The nanobody covered a largely helical patch of a HEPN domain-containing protein from Bacteroidales, where acidic and hydrophobic side chains lay along a helix that ran into a polar loop.

Target sequence: MMKTKAIGNLDVAGALINKQEENSCTASIHCSYYAVLQYMKYTLAHTDKEPLTYEEQDEQSKGKSSHEYIIVQIKQRIDRPKAAQEFVQTLRELKDMRIDADYSSRQFTVEESLECKQQAEGLIAKLKTYFGNL

Starting nanobody: QVQLQESGGGLVQAGGSLRLSCTTSGFTVSDASLSWFRQAPGEEREFVGKIYRSGSGTRYADSVKGRFTISRDNAKNTFYLQMNSLKTEDTAVYYCAALDLDSRKEYWGQGTQVTVSS

Folding the sequences together gives this model.
Amino acid sequence: MMKTKAIGNLDVAGALINKQEENSCTASIHCSYYAVLQYMKYTLAHTDKEPLTYEEQDEQSKGKSSHEYIIVQIKQRIDRPKAAQEFVQTLRELKDMRIDADYSSRQFTVEESLECKQQAEGLIAKLKTYFGNL
Amino acid sequence: QVQLQESGGGLVQAGGSLRLSCTTSGFTVSDASLSWFRQAPGEEREFVGKIYRSGSGTRYADSVKGRFTISRDNAKNTFYLQMNSLKTEDTAVYYCAALDLDSRKEYWGQGTQVTVSS
Repeated sequence: MMKTKAIGNLDVAGALINKQEENSCTASIHCSYYAVLQYMKYTLAHTDKEPLTYEEQDEQSKGKSSHEYIIVQIKQRIDRPKAAQEFVQTLRELKDMRIDADYSSRQFTVEESLECKQQAEGLIAKLKTYFGNL
Repeated sequence: QVQLQESGGGLVQAGGSLRLSCTTSGFTVSDASLSWFRQAPGEEREFVGKIYRSGSGTRYADSVKGRFTISRDNAKNTFYLQMNSLKTEDTAVYYCAALDLDSRKEYWGQGTQVTVSS
């Protein structure tokens, strides 16, 4: 279910971008980011590397930012430190773009929105590589 | 209390350069991203560019790419918009806006006029 939601969010992002309207492109950023977040939550729940159930994730993420808790848990489970840092850096950039899209007054272009979707796809591919093609 | 103050606007000839400043207070500069917007009379407000807190760099509207550069000085709590190769269509009131990434609130300066004469 969580995996299917993540894949569905990527499909929705593509459909929104294809409308080539600034409001749709801006909304697609939200979908691209949440696809990665949901895939990370799915990965934590199904990995052999100290799994965290969805309930544990919700309980342990209370406080300032539940998204940052999930990011840190993924980082800690990526074996190679340089790969872990690059993954988290790209992910935090995408998170910042999502916050920009959701809360600022600017609109995103088709080109920017495609770049964000491609970043999301790349992050999901890396999760599959690091965590045994889950 | 969050405050943003633009300065450095004025009259400049086409082909010239101008540097705008946005001095900030009342939030943690490292936790915010800052945008520049502009508005010409009778037109809607237009995005000019944005500098993100880190890692993401900068983004610019196509109309200003290659001519405008955004930078920051965290020690002075100040952001800059360097405008080069100015055109008459760059004439507008320029605003800085900061998005506090923790509170999710966007704060605005009062604007500074830039006039580019032919």

All structures and outcomes described here were computed, and none was checked by experiment. Residues are numbered sequentially along each chain rather than by an antibody scheme, and every swap was made in the binder.

At the start, the binder's CDR2 lay against target E93, D96, M97 and D100, while its CDR3 covered target I99 and Y103 through S105. Binder framework residues F37, F47 and W108 rested on the target loop at S105 and R106. Each variant was built on the current lead, initially this design, and compared with it.

The first swap, Y52L, replaced a CDR2 tyrosine that lay against target D96, M97 and D100 and hydrogen-bonded to target D100 and R106. Computed binding went down sharply. The variant could not be placed reliably on the target, so its contacts were unknown. A branched leucine may have been a poor substitute for a broad, flat ring.

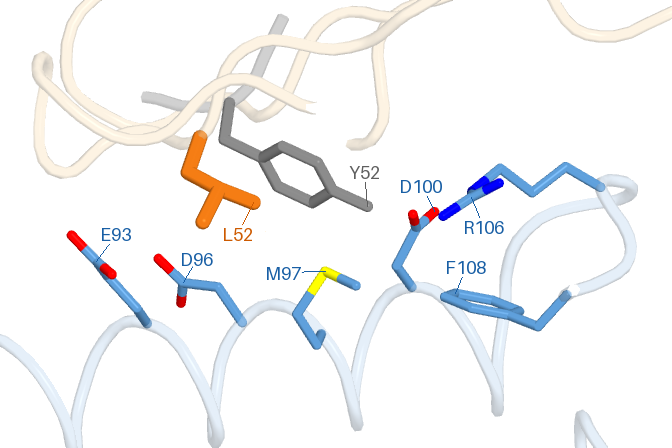
Y52L is shown with the old side chain in gray, the new one in orange, and target E93, D96, M97, D100, R106 and F108 in blue. Throughout, dashed lines are the polar contacts of just the one model drawn; only those that persist from model to model count as bonds in the text.

Y52F removed only the hydroxyl from the same tyrosine, the partner of target D100 and R106. Computed binding stayed about level, and the lead was kept. In a shifted pose, the phenylalanine touched target E93, D96 and M97. The tyrosine's hydrogen bonds and the salt bridge from binder R53 to target D96 were among the losses, while binder R59 gained links to target E115 and Q119. The ring therefore seemed to matter more than the hydroxyl.

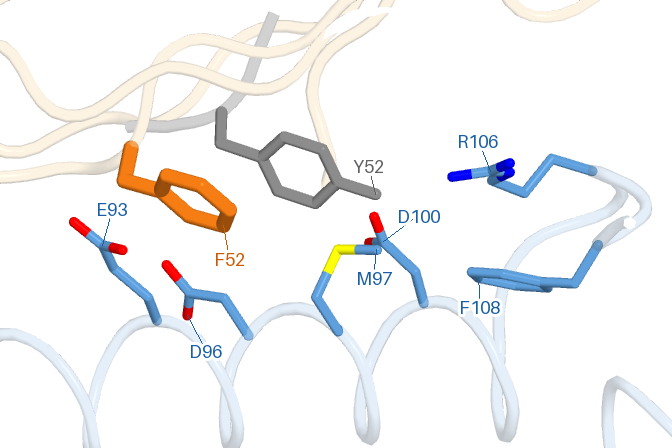
Y52F is shown among target E93, D96, M97, D100, R106 and F108.

In CDR3, R104I replaced an arginine that leaned on target I99 and Y103, close to the like charge of target R98. The result was a large drop in computed binding. No dependable pose emerged. Any relief of charge repulsion was apparently outweighed, perhaps because the site suited a flexible side chain with a polar tip.

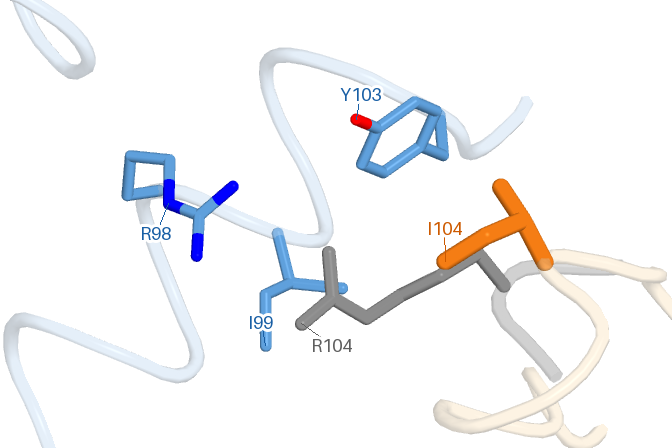
R104I appears beside target R98, I99 and Y103.

R104L put leucine in place of that arginine against target I99 and Y103. Computed binding went down. Leucine held on to target Y103 but lost I99. Its unbranched beta carbon may explain why it cost less than isoleucine, though neither hydrophobic residue matched arginine.

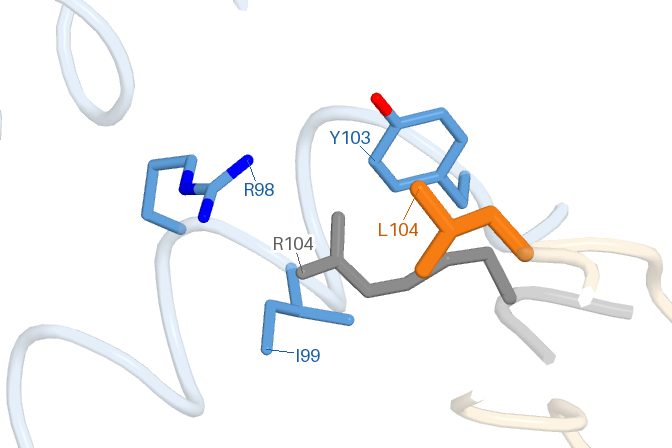
R104L is drawn with target R98, I99 and Y103.

Y52R exchanged the ring lying over target D96, M97 and D100 for a positive side chain. This lowered computed binding. The pose moved, and binder R52 and K50 formed salt bridges with target D96, while binder R53 lost its own and binder L99 left target I99. Charge pairing seemed to make up only partly for the ring's packing.

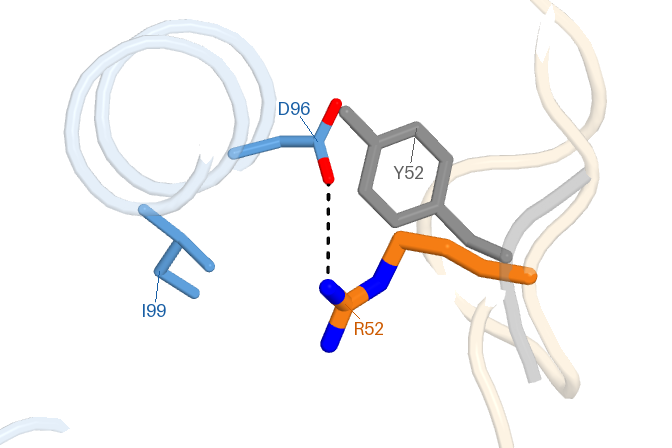
Y52R is shown near target D96 and I99, with the old binder laid onto the new pose.

G55N added a side chain to a CDR2 glycine that only grazed target E93. Computed binding fell steeply. The model found no trustworthy placement, and the faint original contact did not explain the loss. The loop may have needed a backbone shape that glycine adopts easily.

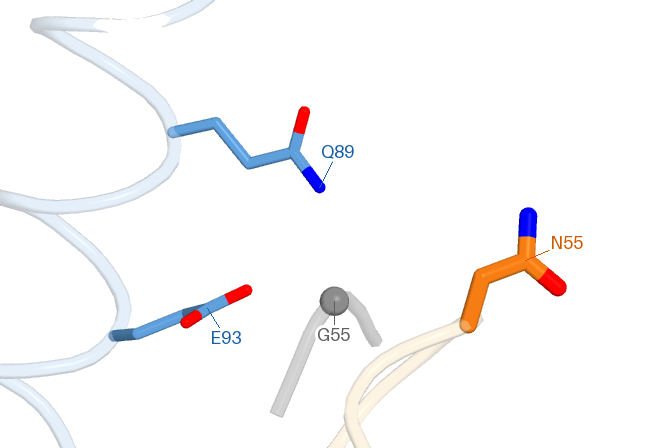
G55N is shown near target Q89 and E93, with the variant laid onto the earlier design's pose.

R59Q changed a CDR2 arginine that rested on target M97. Computed binding went up, and this variant became the current lead. Glutamine gave up the methionine contact and hydrogen-bonded to target R106. A neutral amide was plausibly a better neighbor for that arginine than another positive charge.

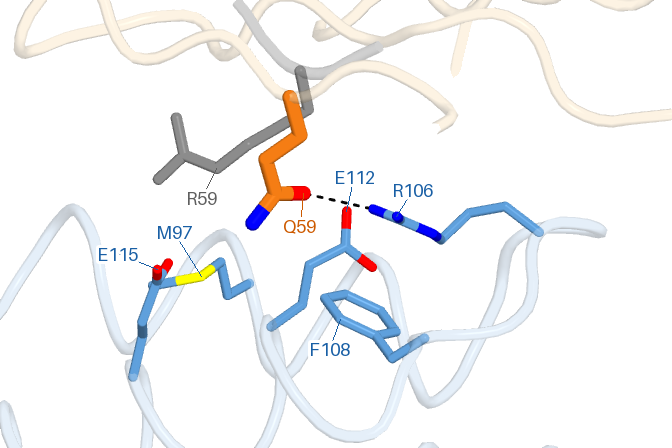
R59Q appears with target M97, R106, F108, E112 and E115.

With Q59 carried forward, R53Q neutralized a CDR2 arginine that lay against target D96 and formed a salt bridge with it. Computed binding went far down. The glutamine found no lasting partner, and binder Y52 lost its hold on target M97 and D100. In this lead, the salt bridge may have kept the neighboring tyrosine seated.

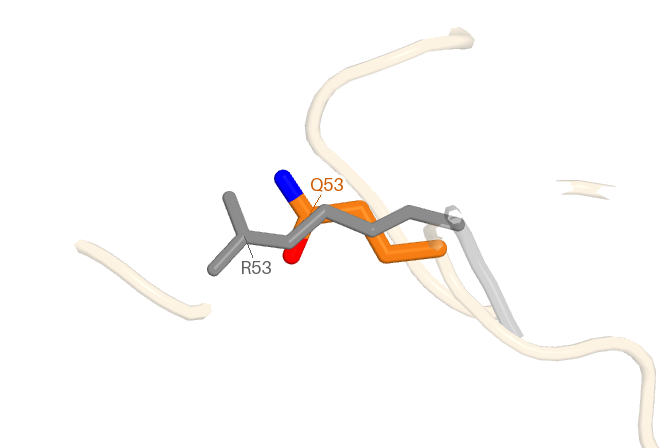
R53Q is shown with the old binder laid onto the new pose and no target residue close enough to draw.

Y52V/L99V shortened both the CDR2 tyrosine over target D96, M97 and D100 and a CDR3 leucine touching target I99, D100 and Y103. A large fall in computed binding followed. In the shifted pose, binder V52 touched only target D96, and binder V99 met target Y103 and S104. Binder K50 replaced R53 as the salt-bridge partner of target D96. Lost packing was a likely cause, though the swaps' shares could not be separated.

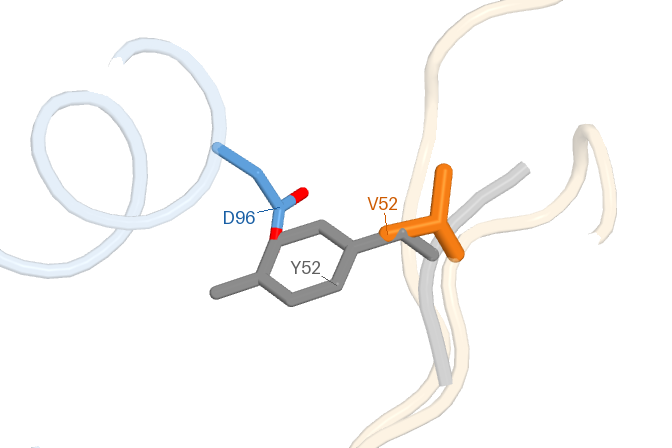
Y52V is shown beside target D96, with the old binder laid onto the new pose.

K50R kept the charge of a CDR2 lysine that sat against target D100 in a salt bridge. Computed binding dropped heavily. There was no reliable pose to inspect, but the bulkier guanidinium group may not have fitted where the lysine did.

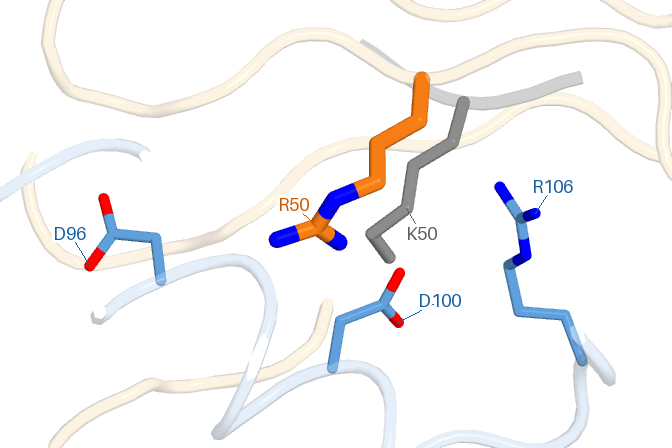
K50R is drawn with target D96, D100 and R106.

R104Y brought an aromatic ring to the CDR3 position where arginine touched target I99 and Y103. It sent computed binding sharply down. The tyrosine still reached those residues, but binder Y52 lost its contacts with target M97 and D100. Accommodating a rigid ring in CDR3 may have disturbed the seating of CDR2.

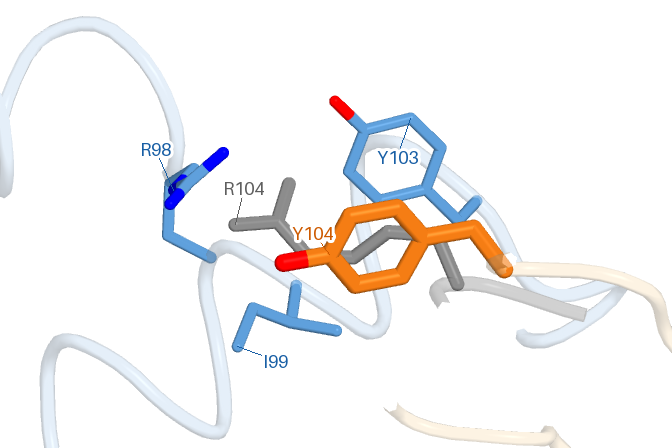
R104Y appears next to target R98, I99 and Y103.

Q59R/R104P replaced the glutamine bonded to target R106 with the original arginine, and the arginine on target I99 and Y103 with proline. Computed binding went down by a wide margin. Binder R59 returned to target M97 and paired with target E115, the proline touched target I99 and Y103, and binder E106 gained a hydrogen bond to target S104. These contacts did not explain the loss. Undoing the earlier gain and constraining the CDR3 backbone could both have contributed.

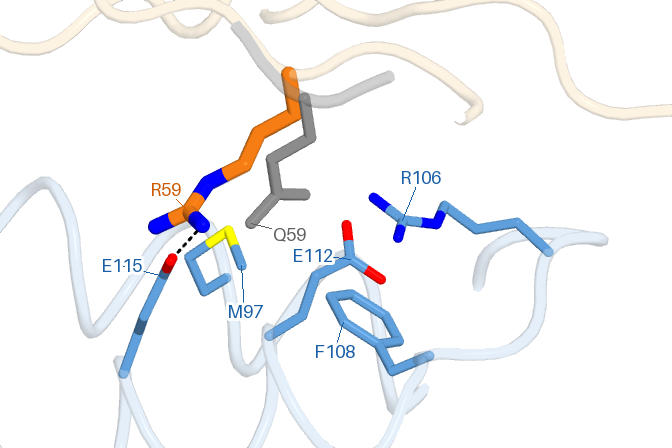
Q59R is shown among target M97, R106, F108, E112 and E115.

K50H/E106S altered the lysine paired with target D100 and a CDR3 glutamate that lay against target S104 and S105, hydrogen-bonding to the latter's side chain and backbone. Computed binding ended up far lower. The complex could not be modelled with confidence. A poorly fitting histidine ring or the loss of the glutamate's bonds might have been responsible, but neither swap was tried alone.

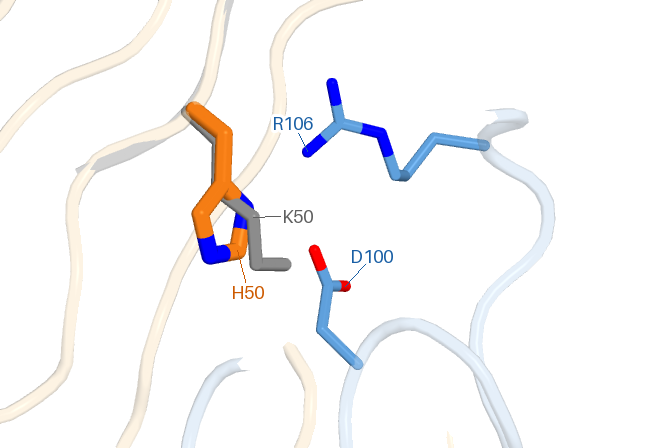
K50H is shown near target D100 and R106, with the variant laid onto the earlier design's pose.

G57I/T58I placed isoleucines at adjacent CDR2 positions, neither of which had been in steady contact with the target. Computed binding rose, and both swaps joined Q59 in the current lead. Binder I57 settled against target E93 and M97, and binder S54 gained packing and a hydrogen bond with target E93, while binder I58 stayed out of the interface. Covering the methionine with a hydrophobic side chain was a plausible reason, although an indirect effect of I58 could not be excluded.

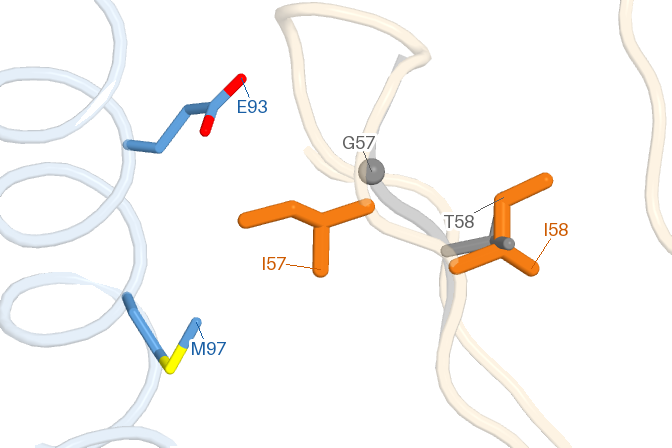
G57I/T58I is drawn with target E93 and M97.

R104Q replaced the CDR3 arginine near target R98, which in this lead touched target I99 and Y103 and also hydrogen-bonded to the latter. Computed binding was essentially unchanged, so the swap was not carried forward. Glutamine kept the packing and hydrogen bond with target Y103, shedding both the I99 contact and the charge repulsion. This suggested that a flexible polar side chain mattered more here than positive charge.

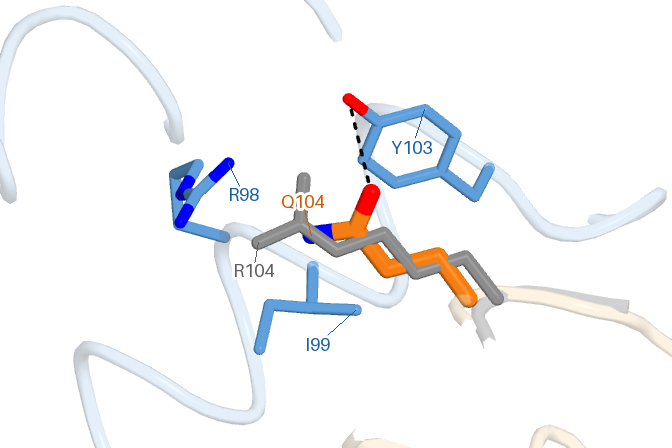
R104Q is shown beside target R98, I99 and Y103.

K50V/Q59H changed the lysine bridged to target D100 and the glutamine that bonded to target R106 and rested on target E112. Computed binding declined. The valine only brushed the target, while the histidine hydrogen-bonded to target E112 and E115 in place of R106. Binder F37 and W108 both came away from target S105. A looser hold on the target loop may have contributed, but neither swap could be singled out.

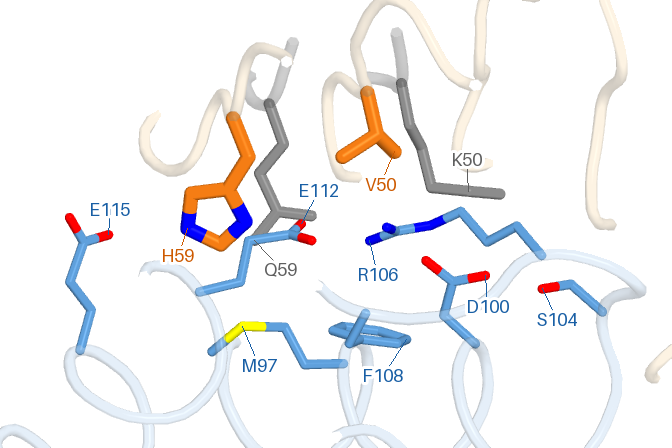
K50V/Q59H appears with target M97, D100, S104, R106, F108, E112 and E115.

K50T put a small hydroxyl-bearing residue in place of the lysine paired with target D100. Computed binding held roughly steady, and the lead kept its lysine. Threonine scarcely reached target D100 and R106, but binder S33 gained a hydrogen bond to that aspartate. The salt bridge thus appeared dispensable when another polar group took over.

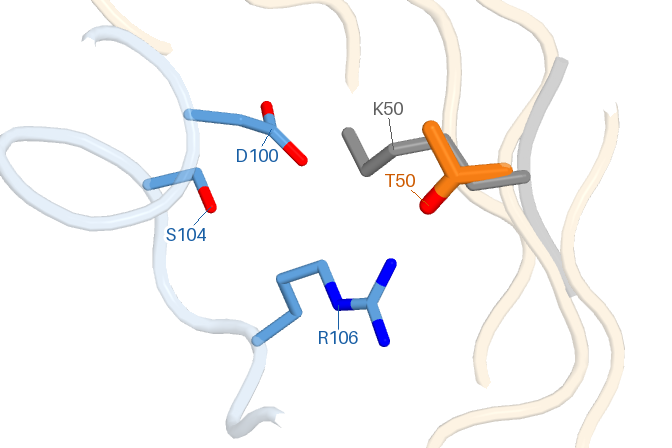
K50T is drawn near target D100, S104 and R106.

R53Q was made again, now on the lead carrying I57 and I58, where the arginine still formed a salt bridge with target D96. This time computed binding went up, and the variant became the current lead. In a shifted pose, the glutamine lay against target E93 and D96, with a backbone hydrogen bond to the former and a hydrogen bond to the latter. In CDR1, binder S30 gained a backbone hydrogen bond to target Q89, and binder D31 a salt bridge with target R92. Binder F37 left the target loop, and binder K50 lost its packing against target D100. The isoleucine pair was the only sequence difference from the earlier R53Q variant, so it probably supported a pose in which glutamine was useful.

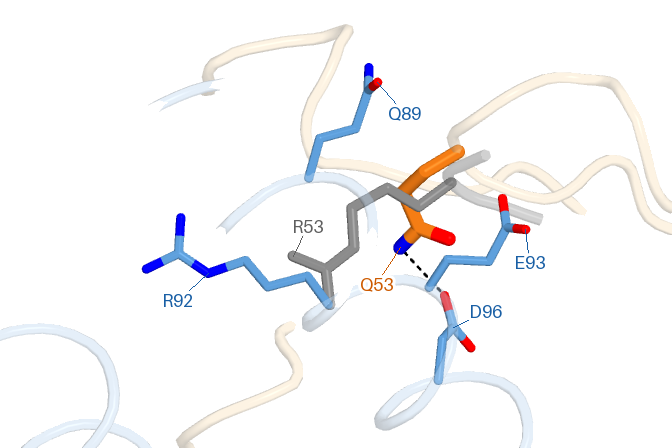
R53Q is shown with target Q89, R92, E93 and D96, with the old binder laid onto the new pose.

That variant, R53Q/G57I/T58I/R59Q relative to the start, ranked best in the series. Its computed binding was far above that of the starting design, and its interface was predicted with confidence.

Final nanobody: QVQLQESGGGLVQAGGSLRLSCTTSGFTVSDASLSWFRQAPGEEREFVGKIYQSGSIIQYADSVKGRFTISRDNAKNTFYLQMNSLKTEDTAVYYCAALDLDSRKEYWGQGTQVTVSS

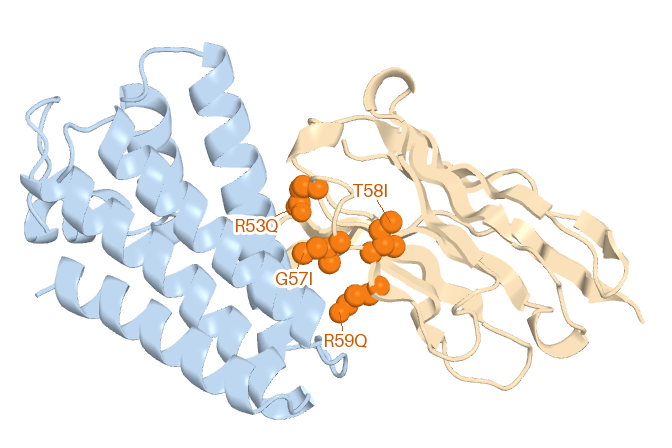
The whole final complex is shown with the target in pale blue, the binder in pale orange, and the side chains of R53Q/G57I/T58I/R59Q as orange spheres.

Overall, the predictions favored an interface carried by CDR2 on the target helix from E93 to D100. They preferred an aromatic ring at binder position 52, glycine at 55, and the isoleucine pair at 57 and 58, of which I57 covered target M97. Glutamine suited binder position 59, where it bonded to target R106, E112 and the backbone of Q107. Glutamine at binder position 53 was favored only alongside the isoleucines, and arginine was much preferred without them. On the flanks, binder D31 paired with target R92, while binder L101 and R104 covered target I99. Binder position 104 did best with a flexible polar side chain, arginine or glutamine, against target Y103, and binder position 50 accepted lysine or threonine.

In the binder, the predictions disfavored nonaromatic residues at 52, hydrophobic or aromatic ones at 104, asparagine at 55 and arginine at 50. Despite the acidity of the helix, they favored close packing and well-placed neutral hydrogen bonds over positive charge for its own sake, with each swap judged in the context of its neighbors.